# Reading a mixed surface: nanobody substitutions against a DUF411 domain protein

The target is a DUF411 domain-containing protein from Alphaproteobacteria, and the chemical problem is that its binding site has no single character. Helices supply the acids D39 and E65, the rings of F68 and Y74, and C40, M63, S64 and T75. Loops add a basic residue, R77, along with C38, C79, M117 and M124. A binder must satisfy charge, grease and polar groups within a small area.

Every structure here is a model, and every binding effect was estimated by computation from such modelled interfaces; nothing was measured.

Target sequence: MQIDRRAVLVAIGAAVAIGGRGRAEDKPLVTVYKDPSCDCCDAWIGHIEGAGFPTKVVQTAGMSELKFNLRVPYTVRACHTAIVADYLVEGHVPAEAIVRLLAEKPVLKGGLAVPGMPVGSPGMEMPGTAPEEYDVLLFGDGEPRRFMRFRGGERI

The binder is a nanobody, and its three loops, CDR1 to CDR3, do most of the touching. Numbering runs sequentially along each chain shown, so it will not match standard antibody schemes.

Starting nanobody: QVQLVESGGGSVQAGGSLRLSCAASGVTSSISDMGWFRQAPGKQREFVAAIIVSSGITYYADSVKGRFTITRDNAKNTMYLQMDSLKPEDTAVYYCNAEAYSSGGGLYHYWGQGTQVTVSS

A model of the two together, with the target as the first chain:
């Protein structure tokens, strides 16, 4: 009988080497632009704060104008727009995807998006309804492309 | 709900003009912007122009800038696309779009059924 090697893959997150004066677990400010009436935006902010990101909320009635001026592609638009470091985060993007983006630091004029409001994405949990599968898209360098895939809050 | 009805499509020679109309009805107070998209055979739907309802600020794709003009009549909830100096490359089905933010913060897109524009040499 062979011990199943998959049972030994309890990987613990690696220690982050501190170079260039940053602390390993410091997270940058997430500035969130939302319409005052957006409740699912507030629920998403809760997820982001729960993952250790500080947040700043800017309420505006001019979300469409903001997205056009920030050059958020029409095809990836969602209810709210956030800025973290020099990246855009459009819609109900899971915090895990934001963490990976900040670790990879791609050179582009864009960021991550979850178009629309997939059921079960962070801030869109609906009790009694099965969560959707959805892509987190990377945009700002050519056509948007899959960065990660999730079912509800879980990476798949 | 919002319904969108396009009109004004047709055939025209290169260098000619057409004006498209898109009438919005239903719960139109939630509309934040309206726009035009187009889809040529075998291509993806592409952005053409948009207008912000509250401010009247307009945005254009580079391929149509200077030739197309988007306007809106607030009283009629109707958007127009004036298309001048038409080229064969402008041949496509043109779709009216509206973005709306509902109570509860959802962003919704509403689409018309499309109107054909054909530009011949």
């Amino acid at each position: 009988m062979q011990i199943d090697r998959r049972a030994v893959l309890v990987a613990i997150g690696a220690a982050v080497a501190i170079g260039g004066r940053g602390r390993a677990e410091d997270k940058p400010l997430v500035t969130v632009y939302k319409d005052p009436s957006c409740d699912c935006c507030d629920a998403w902010i809760g997820h982001i704060e729960g993952a250790g990101f500080p947040t700043k909320v800017v309420q505006t009635a001019g979300m469409s104008e903001l997205k056009f001026n920030l050059r958020v592609p029409y095809t990836v638009r969602a209810c709210h727009t956030a800025i973290v470091a020099d990246y855009l985060v459009e819609g109900h993007v899971p915090a895990e995807a934001i963490v990976r983006l900040l670790a990879e630091k791609p050179v582009l004029k864009g960021g991550l998006a979850v178009p629309g409001m997939p059921v079960g994405s962070p801030g869109m949990e609906m009790p009694g309804t099965a969560p959707e599968e959805y892509d987190v898209l990377l945009f700002g360098d050519g056509e948007p492309r899959r960065f990660m895939r999730f079912r509800g809050g879980e990476r798949i | 709900q919002v319904q969108l009805v396009e009109s004004g499509g047709g055939s025209v020679q290169a260098g000619g003009s057409l004006r498209l109309s898109c009438a919005a009805s239903g719960v139109t107070s939630s509309i934040s912007d309206m726009g035009w998209f187009r889809q040529a055979p075998g291509k993806q739907r592409e952005f053409v122009a948009a207008i912000i309802v509250s401010s009247g600020i307009t945005y254009y794709a580079d391929s149509v800038k200077g030739r197309f003009t988007i306007t809106r009549d607030n009283a009629k909830n109707t958007m127009y696309l004036q298309m001048d100096s038409l080229k064969p490359e402008d041949t496509a089905v043109y779709y009216c779009n509206a973005e709306a933010y509902s109570s509860g913060g959802g962003l919704y897109h509403y689409w018309g059924q499309g109107t054909q524009v054909t530009v011949s040499s």

In the starting model, the binder's E99 formed a salt bridge with target R77, its N97 hydrogen-bonded to target Y74, and its D33 hydrogen-bonded to target S64. A50, I52 and Y59 of CDR2 lay against target F68. This was the first reference. Each trial was compared with the reference of its moment.

## Trial 1: S55V/G104N

S55, in CDR2, made only slight contact with target E65. G104, in CDR3, sat lightly beside target S37, C38 and D39. The substitutions offered a nonpolar side chain at the first position and a larger polar one at the second.

The pair is predicted to bind far worse, so the reference stayed. The model did not place this variant reliably, which leaves no new contacts to read. One inference is that both positions were tight, since both side chains grew. The trial cannot say which change did the harm.

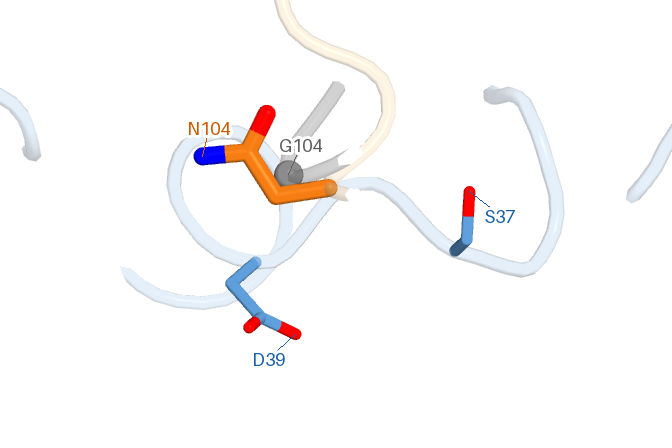
G104N in CDR3, with the old side chain in gray, the new one in orange, and target residues S37 and D39 in blue. Here and below, any dashes link polar atoms that lie close in one sampled model; the text counts only contacts that most of the models share.

## Trial 2: A50L/G105T

A50 of CDR2 lay against the ring of target F68. G105 of CDR3 brushed target S37, C38 and C79. Leucine offered more greasy surface to F68, while threonine put a branched side chain where there had been none.

Predicted affinity is much lower, and the reference did not change. Again the pose was too uncertain to yield contacts. Leucine suits a phenylalanine neighbor on paper, so greasy character alone does not secure a fit. Crowding is a plausible cause, but the two changes were not separated.

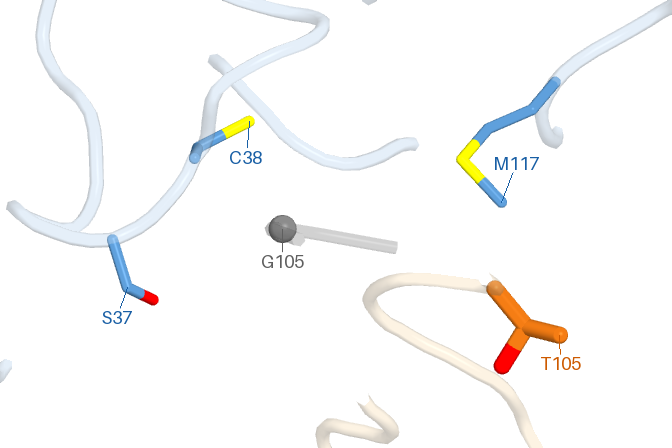
G105T laid onto the earlier design's pose, near target residues S37, C38 and M117.

## Trial 3: T28I/N97Y

T28, in CDR1, had no lasting contact with the target. N97, in CDR3, both hydrogen-bonded to target Y74 and lay against it. Tyrosine would exchange a small polar group for a large aromatic one.

This pair is predicted to bind better, and it became the new reference. Y97 still covered target Y74, though without the hydrogen bond, and the binder's F47 now reached Y74 too. Against that, I52 lost E65, while E99 and H109 lost their packing against Y74. I28 still touched nothing steadily. More contacts were lost than gained, so the contacts do not really explain the improvement.

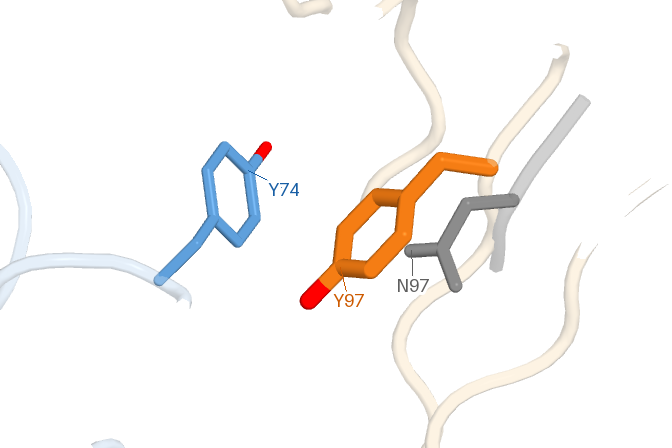
N97Y in CDR3, facing target residue Y74.

## Trial 4: Y101W/H109R

Both residues belong to CDR3. Y101 rested on target M63 and C79, and H109 lightly touched target Y74 and R77. Tryptophan kept an aromatic ring but enlarged it; arginine replaced a ring with a long, positively charged chain.

The predicted effect is strongly negative, and the reference held. No dependable pose came back, so the new contacts are unknown. Losing the histidine ring beside Y74 may have hurt, but the larger ring at 101 could equally be to blame.

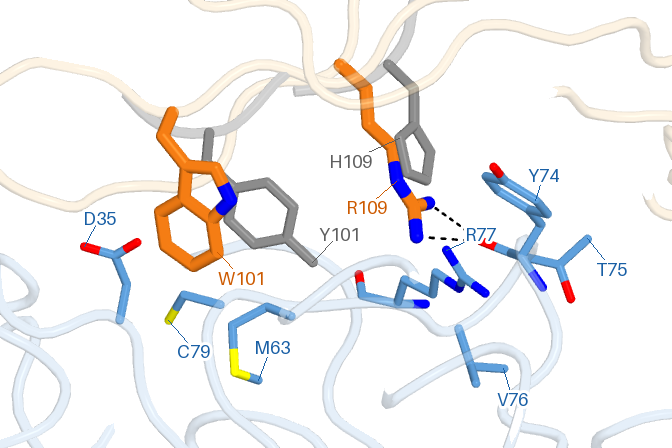
Y101W and H109R in CDR3, with target residues D35, M63, Y74, T75, V76, R77 and C79.

## Trial 5: S54R/Y59N

Now to CDR2. S54 had no steady partner on the target. Y59 lay against target F68 and hydrogen-bonded to target N69. The pair added a positive charge at 54 and removed a ring at 59.

Predicted affinity is higher, and both substitutions were carried forward. R54 formed a salt bridge with target E65, a natural match of opposite charges and the likeliest reason for the gain. N59 kept its contact with F68 but lost N69. Elsewhere, the binder's D33 gained a salt bridge with target R77, F37 reached T75, and I52 regained E65. F47, A50 and I52 all let go of F68. The share owed to each substitution remains open.

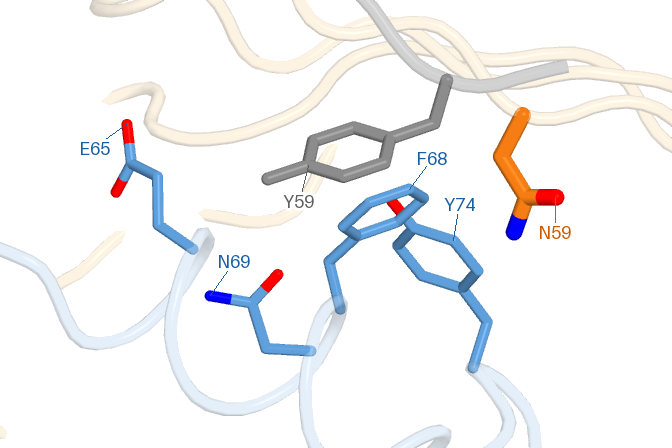
Y59N in CDR2, with target residues E65, F68, N69 and Y74.

## Trial 6: N59Y/G106P

This trial put tyrosine back at 59, where asparagine was resting on target F68. It also changed G106 of CDR3, which lightly touched target C79 and M117, to proline.

The pair is predicted to bind much worse, and the reference stayed put. Yet several local contacts grew: Y59 covered target E65 and F68, P106 lay against M117, and F47, A50 and I52 all returned to F68. What vanished was D33's salt bridge with target R77 and its contacts with Y74. Losing that charge pairing is a reasonable explanation, and a reminder that more packing need not mean better predicted binding.

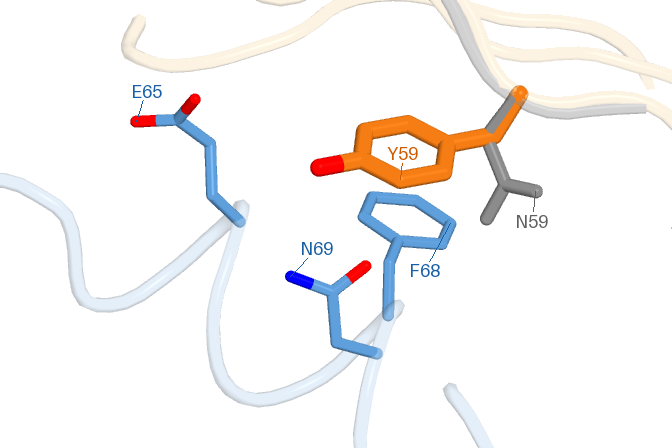
N59Y in CDR2, with the old binder laid onto the new pose, near target residues E65, F68 and N69.

## Trial 7: Y97N/G106P

Here Y97, lying against target Y74, went back to the original asparagine. G106, still in light contact with target C79 and M117, again became proline.

The predicted effect is strongly negative, so neither change was kept. The model gave no trustworthy placement, and no contacts are available to explain the result. Asparagine had been a workable residue at 97 in the starting design, which makes the size of the drop harder to interpret.

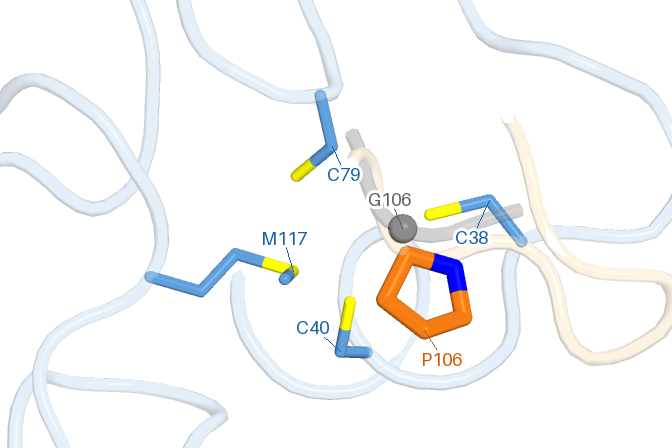
G106P in CDR3, with target residues C38, C40, C79 and M117.

## Trial 8: I52T/R54D

I52 of CDR2 lay against target S64 and E65, and R54 held its salt bridge with E65. Threonine is smaller and more polar than isoleucine; aspartate reverses the charge at 54.

This variant is predicted to bind far worse, and the reference was retained. T52 kept only a slight touch on S64, and D54 had no steady contact. The binder's S55 lost its hydrogen bond and packing with E65, and S32 lost its hydrogen bond to S64; H109 gained contact with R77. The simplest inference is that a negative charge near E65 repels where a positive one attracted, although I52T may have contributed.

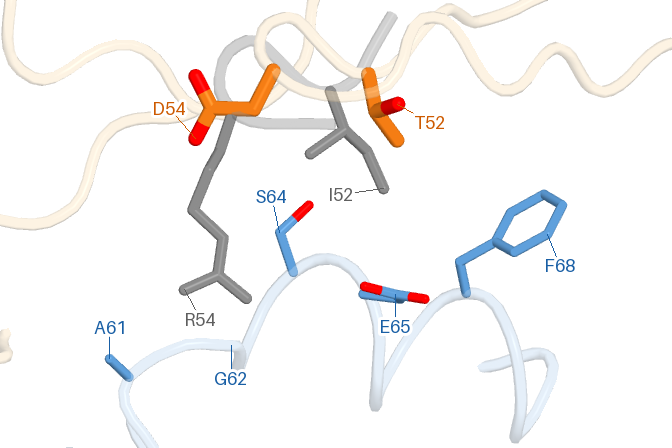
I52T and R54D in CDR2, with target residues A61, G62, S64, E65 and F68.

## Trial 9: Y97N/E99L/G106P

This was the Trial 7 pair with one addition, E99L. Y97 lay against target Y74. E99 did the same and held a salt bridge with target R77. G106 lightly touched target C79 and M117.

The triple is predicted to bind better, and it became the new reference. N97 regained its hydrogen bond to Y74, L99 lay against Y74 and R77, and P106 reached C40, M117 and M124. G104 gained a backbone-to-backbone hydrogen bond with C40, and H109 settled on Y74 and T75. The costs were S32's bond to S64, D33's bond to Y74, and Y101's contact with M63.

Both trials started from the same reference, so E99L is what separates them: with the other two changes present, it turned a large predicted loss into a gain. Leucine's nonpolar side chain probably suits the ring of Y74.

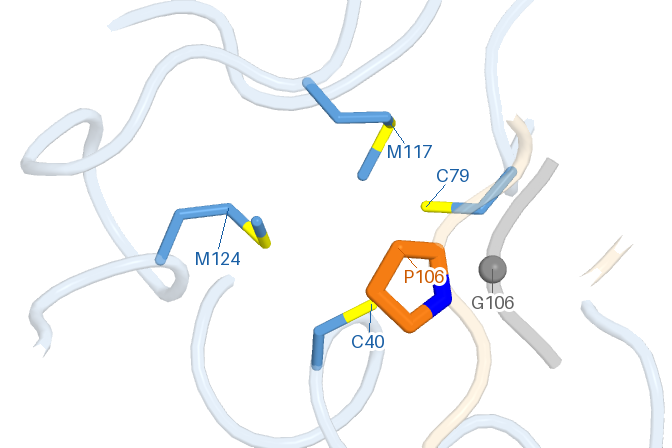
G106P in CDR3, with target residues C40, C79, M117 and M124.

## Trial 10: G35I/G105M

Two glycines were filled. G35 of CDR1 sat lightly beside target Y74, and G105 of CDR3 beside target C38, C40 and C79.

Predicted affinity is far lower, leaving the reference as it was. The new side chains did find partners, I35 on Y74 and M105 on M117, and D33 regained a hydrogen bond to Y74. But F37 lost Y74 and T75, and N97 lost its hydrogen bond to Y74. The added bulk probably displaced neighbors that were already well placed.

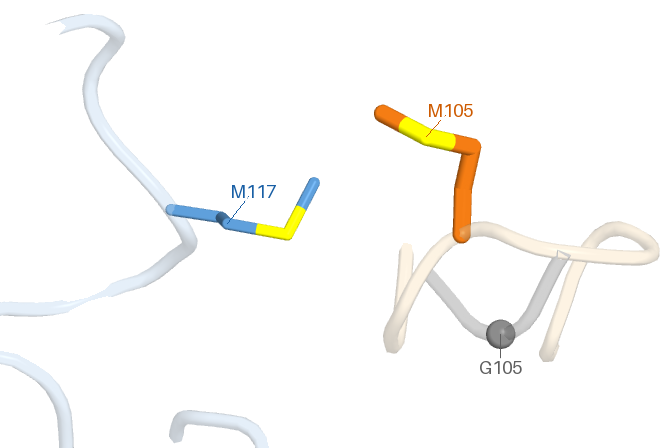
G105M in CDR3, with the old binder laid onto the new pose, near target residue M117.

## Trial 11: A98Y/G104R

A98 of CDR3 just met target Y74. G104, a few residues on, made backbone-to-backbone hydrogen bonds with target D39 and C40. Arginine might have been expected to seek the acid of D39.

Instead the pair is predicted to bind much worse, and the reference stood. R104 had no steady contact at all, and Y98 touched Y74 no more than alanine had. P106 lost C40, Y108 lost M117, and H109 lost Y74. A bulky side chain at 104 probably keeps the backbone from coming close, and the hoped-for charge pairing did not appear.

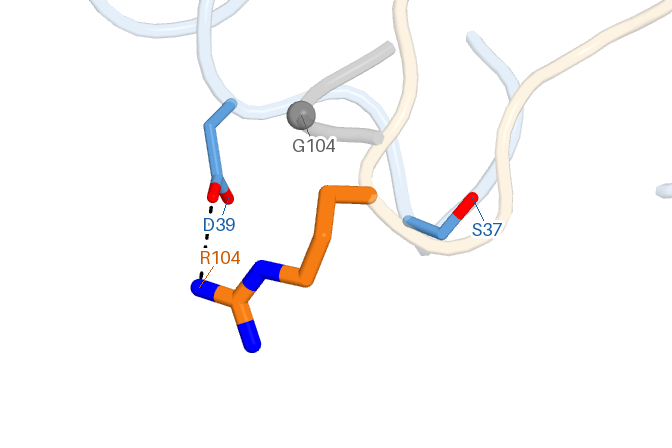
G104R in CDR3, with target residues S37 and D39.

## Trial 12: S32G/S55N

S32 of CDR1 lightly touched target S64. S55 of CDR2 now hydrogen-bonded to target E65 and lay against it, a stronger role than it had at the start.

The predicted effect is strongly negative, and the reference remained. No reliable pose was available. Asparagine can hydrogen-bond as serine does, so polarity alone does not seem to be enough at 55; its larger size may matter, as it may have for valine. S32G leaves that uncertain.

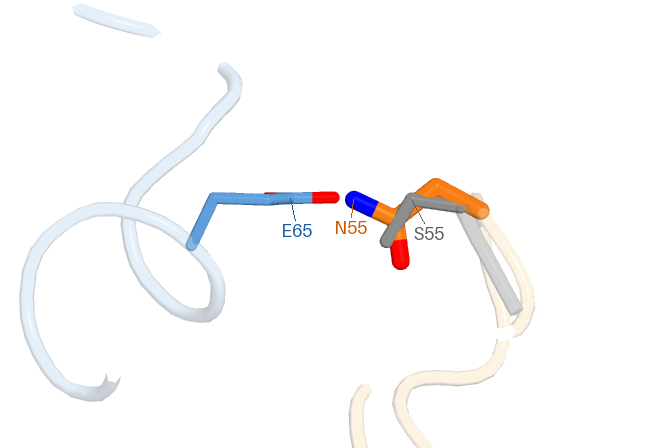
S55N in CDR2, laid onto the earlier design's pose, near target residue E65.

## Trial 13: I57G/L107V

I57 of CDR2 lay against target F68, and L107 of CDR3 against target A78 and C79. Glycine removed one greasy side chain entirely, while valine shortened the other.

The result is predicted to bind far worse, so both original residues stayed. The placement was too unsure to show what replaced the lost contacts. Stripping the nonpolar cover from F68 is a likely cause, but the valine was not tested apart from it.

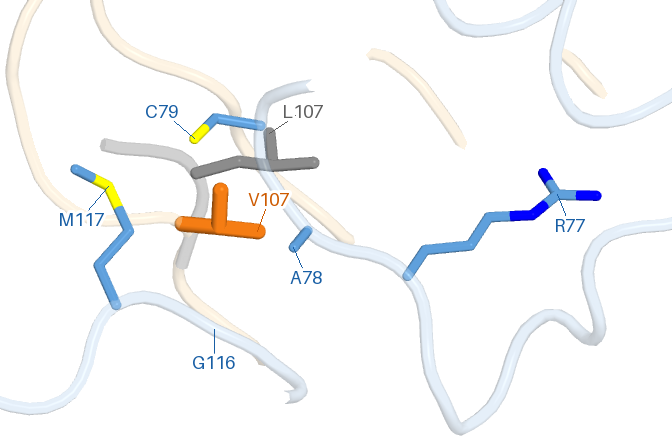
L107V in CDR3, with target residues R77, A78, C79, G116 and M117.

## Trial 14: D33S/L107F

D33 of CDR1 was doing three jobs: a hydrogen bond to target S64, packing against Y74, and a salt bridge with R77. L107 again rested on target A78 and C79.

Predicted affinity is much lower, and the reference was unchanged. The model again offered no dependable contacts. Serine can still hydrogen-bond, but it has no charge to pair with R77, which is the likeliest weakness. Phenylalanine's extra bulk at 107 remains a second suspect.

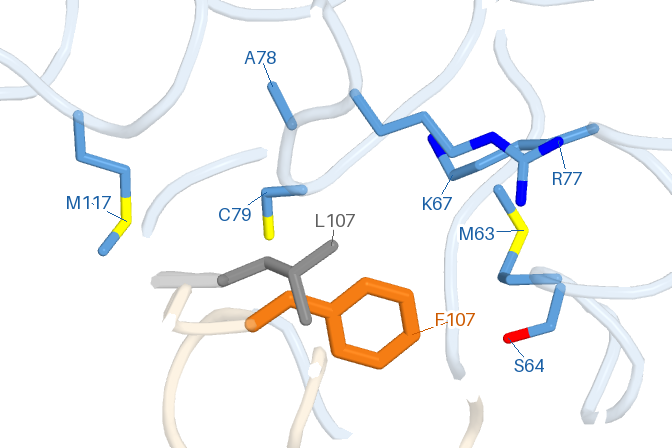
L107F in CDR3, with target residues M63, S64, K67, R77, A78, C79 and M117.

## Trial 15: G104M/P106R

G104 held its backbone hydrogen bonds with target D39 and C40, while P106 lay against target C40, M117 and M124. Methionine tested a flexible nonpolar chain at 104, and arginine a charged one at 106.

This pair is predicted to bind far worse, and the reference was kept. R106 covered the same three residues as proline had. M104 only skimmed S37, C38 and D39, and the backbone bonds were gone. L107 gained R77 as L99 lost it. The missing backbone bonds are the clearest difference, though a charge among sulfur-containing, largely nonpolar side chains may also cost something.

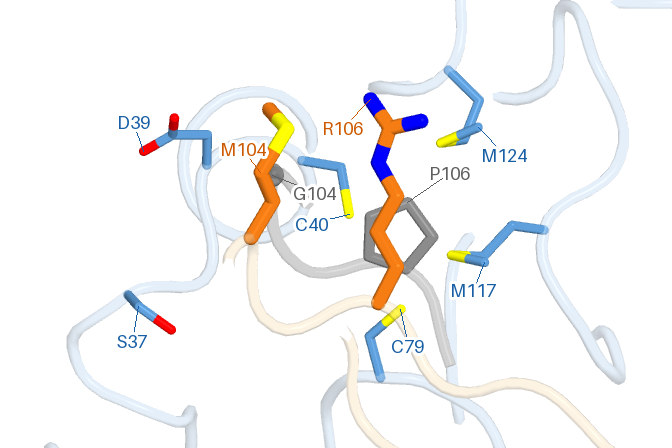
P106R and G104M in CDR3, with target residues S37, D39, C40, C79, M117 and M124.

## Trial 16: R54W/H109D

R54 held the salt bridge with target E65. H109 lay against target Y74 and T75, and its side chain hydrogen-bonded to the backbone of R77.

The predicted effect is strongly negative, and the reference survived. No confident contacts could be read. Tryptophan cannot replace arginine's charge opposite E65, which may explain part of the loss. At 109, aspartate carries the charge opposite to R77's and arginine the same one, yet both came in losing pairs. What the two share is the loss of histidine's ring.

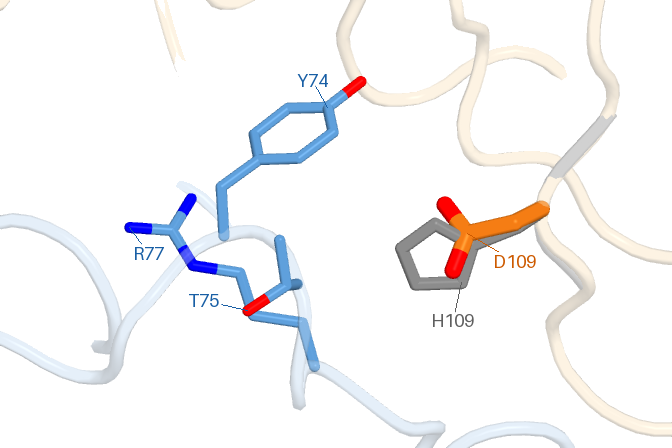
H109D in CDR3, laid onto the earlier design's pose, near target residues Y74, T75 and R77.

## Trial 17: S32Q/L107V

S32 lightly touched target S64, and L107 lay against target A78 and C79. Glutamine lengthened the first side chain, and valine shortened the second.

The pair is predicted to bind much worse, and the reference stayed in place. Q32 and V107 kept the same partners as the residues they replaced, and I52 even gained F68. The losses lay nearby: G104's backbone bond with C40, and P106's contacts with C40 and M124. A slight shift of CDR3 could account for this, but the contacts do not show which substitution caused it.

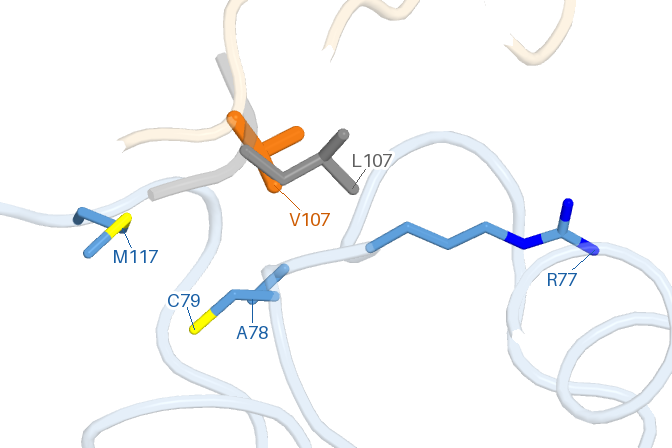
L107V in CDR3, with target residues R77, A78, C79 and M117.

## The final design

The last reference, set in Trial 9, is the best design overall, and it is predicted to bind far better than the starting nanobody. It differs from the start by T28I, S54R, Y59N, E99L and G106P; position 97 is asparagine again.

Final nanobody: QVQLVESGGGSVQAGGSLRLSCAASGVISSISDMGWFRQAPGKQREFVAAIIVRSGITNYADSVKGRFTITRDNAKNTMYLQMDSLKPEDTAVYYCNALAYSSGGPLYHYWGQGTQVTVSS

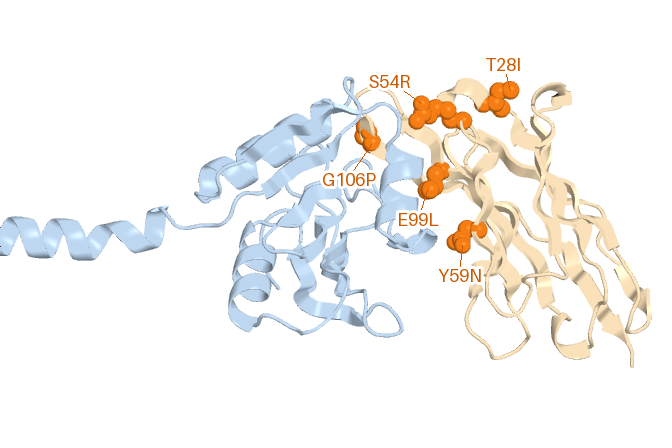
The whole final complex, with the target in pale blue, the binder in pale orange, and the side chains that differ from the start as orange spheres.

## What this target wants from a binder

The predictions favor charge only where it has a partner. Arginine at binder position 54 faces target E65, and aspartate at 33 faces target R77. The variants that removed or reversed these charges all fell, though always alongside another change.

Around target Y74, they favor a mixture: asparagine at 97 for a hydrogen bond, leucine at 99 for nonpolar cover, and histidine at 109 for its ring. Leucine at 99 has the firmest support, because one comparison isolated it, at least alongside N97 and P106. Tyrosine at 97 also appeared in a winning pair, so that position is less settled.

Target F68 is best met by a nonpolar side chain at 57. Asparagine at 59 was in a winning pair, and restoring tyrosine there was in a losing one. Near target C40, M117 and M124, proline at 106 belongs to the best design, but it also appeared in two losing combinations, so its value seems to depend on its surroundings. Leucine at 107 suits target A78 and C79; neither valine nor phenylalanine did well there in combination.

The main thing to avoid is filling small positions. Glycine at 104 lets the backbone bond to target D39 and C40, and asparagine, arginine and methionine there all came with large predicted losses. Larger residues at 35, 50, 55 and 105 fared no better. Most of these changes were made in pairs, so they are strong cautions rather than proven rules.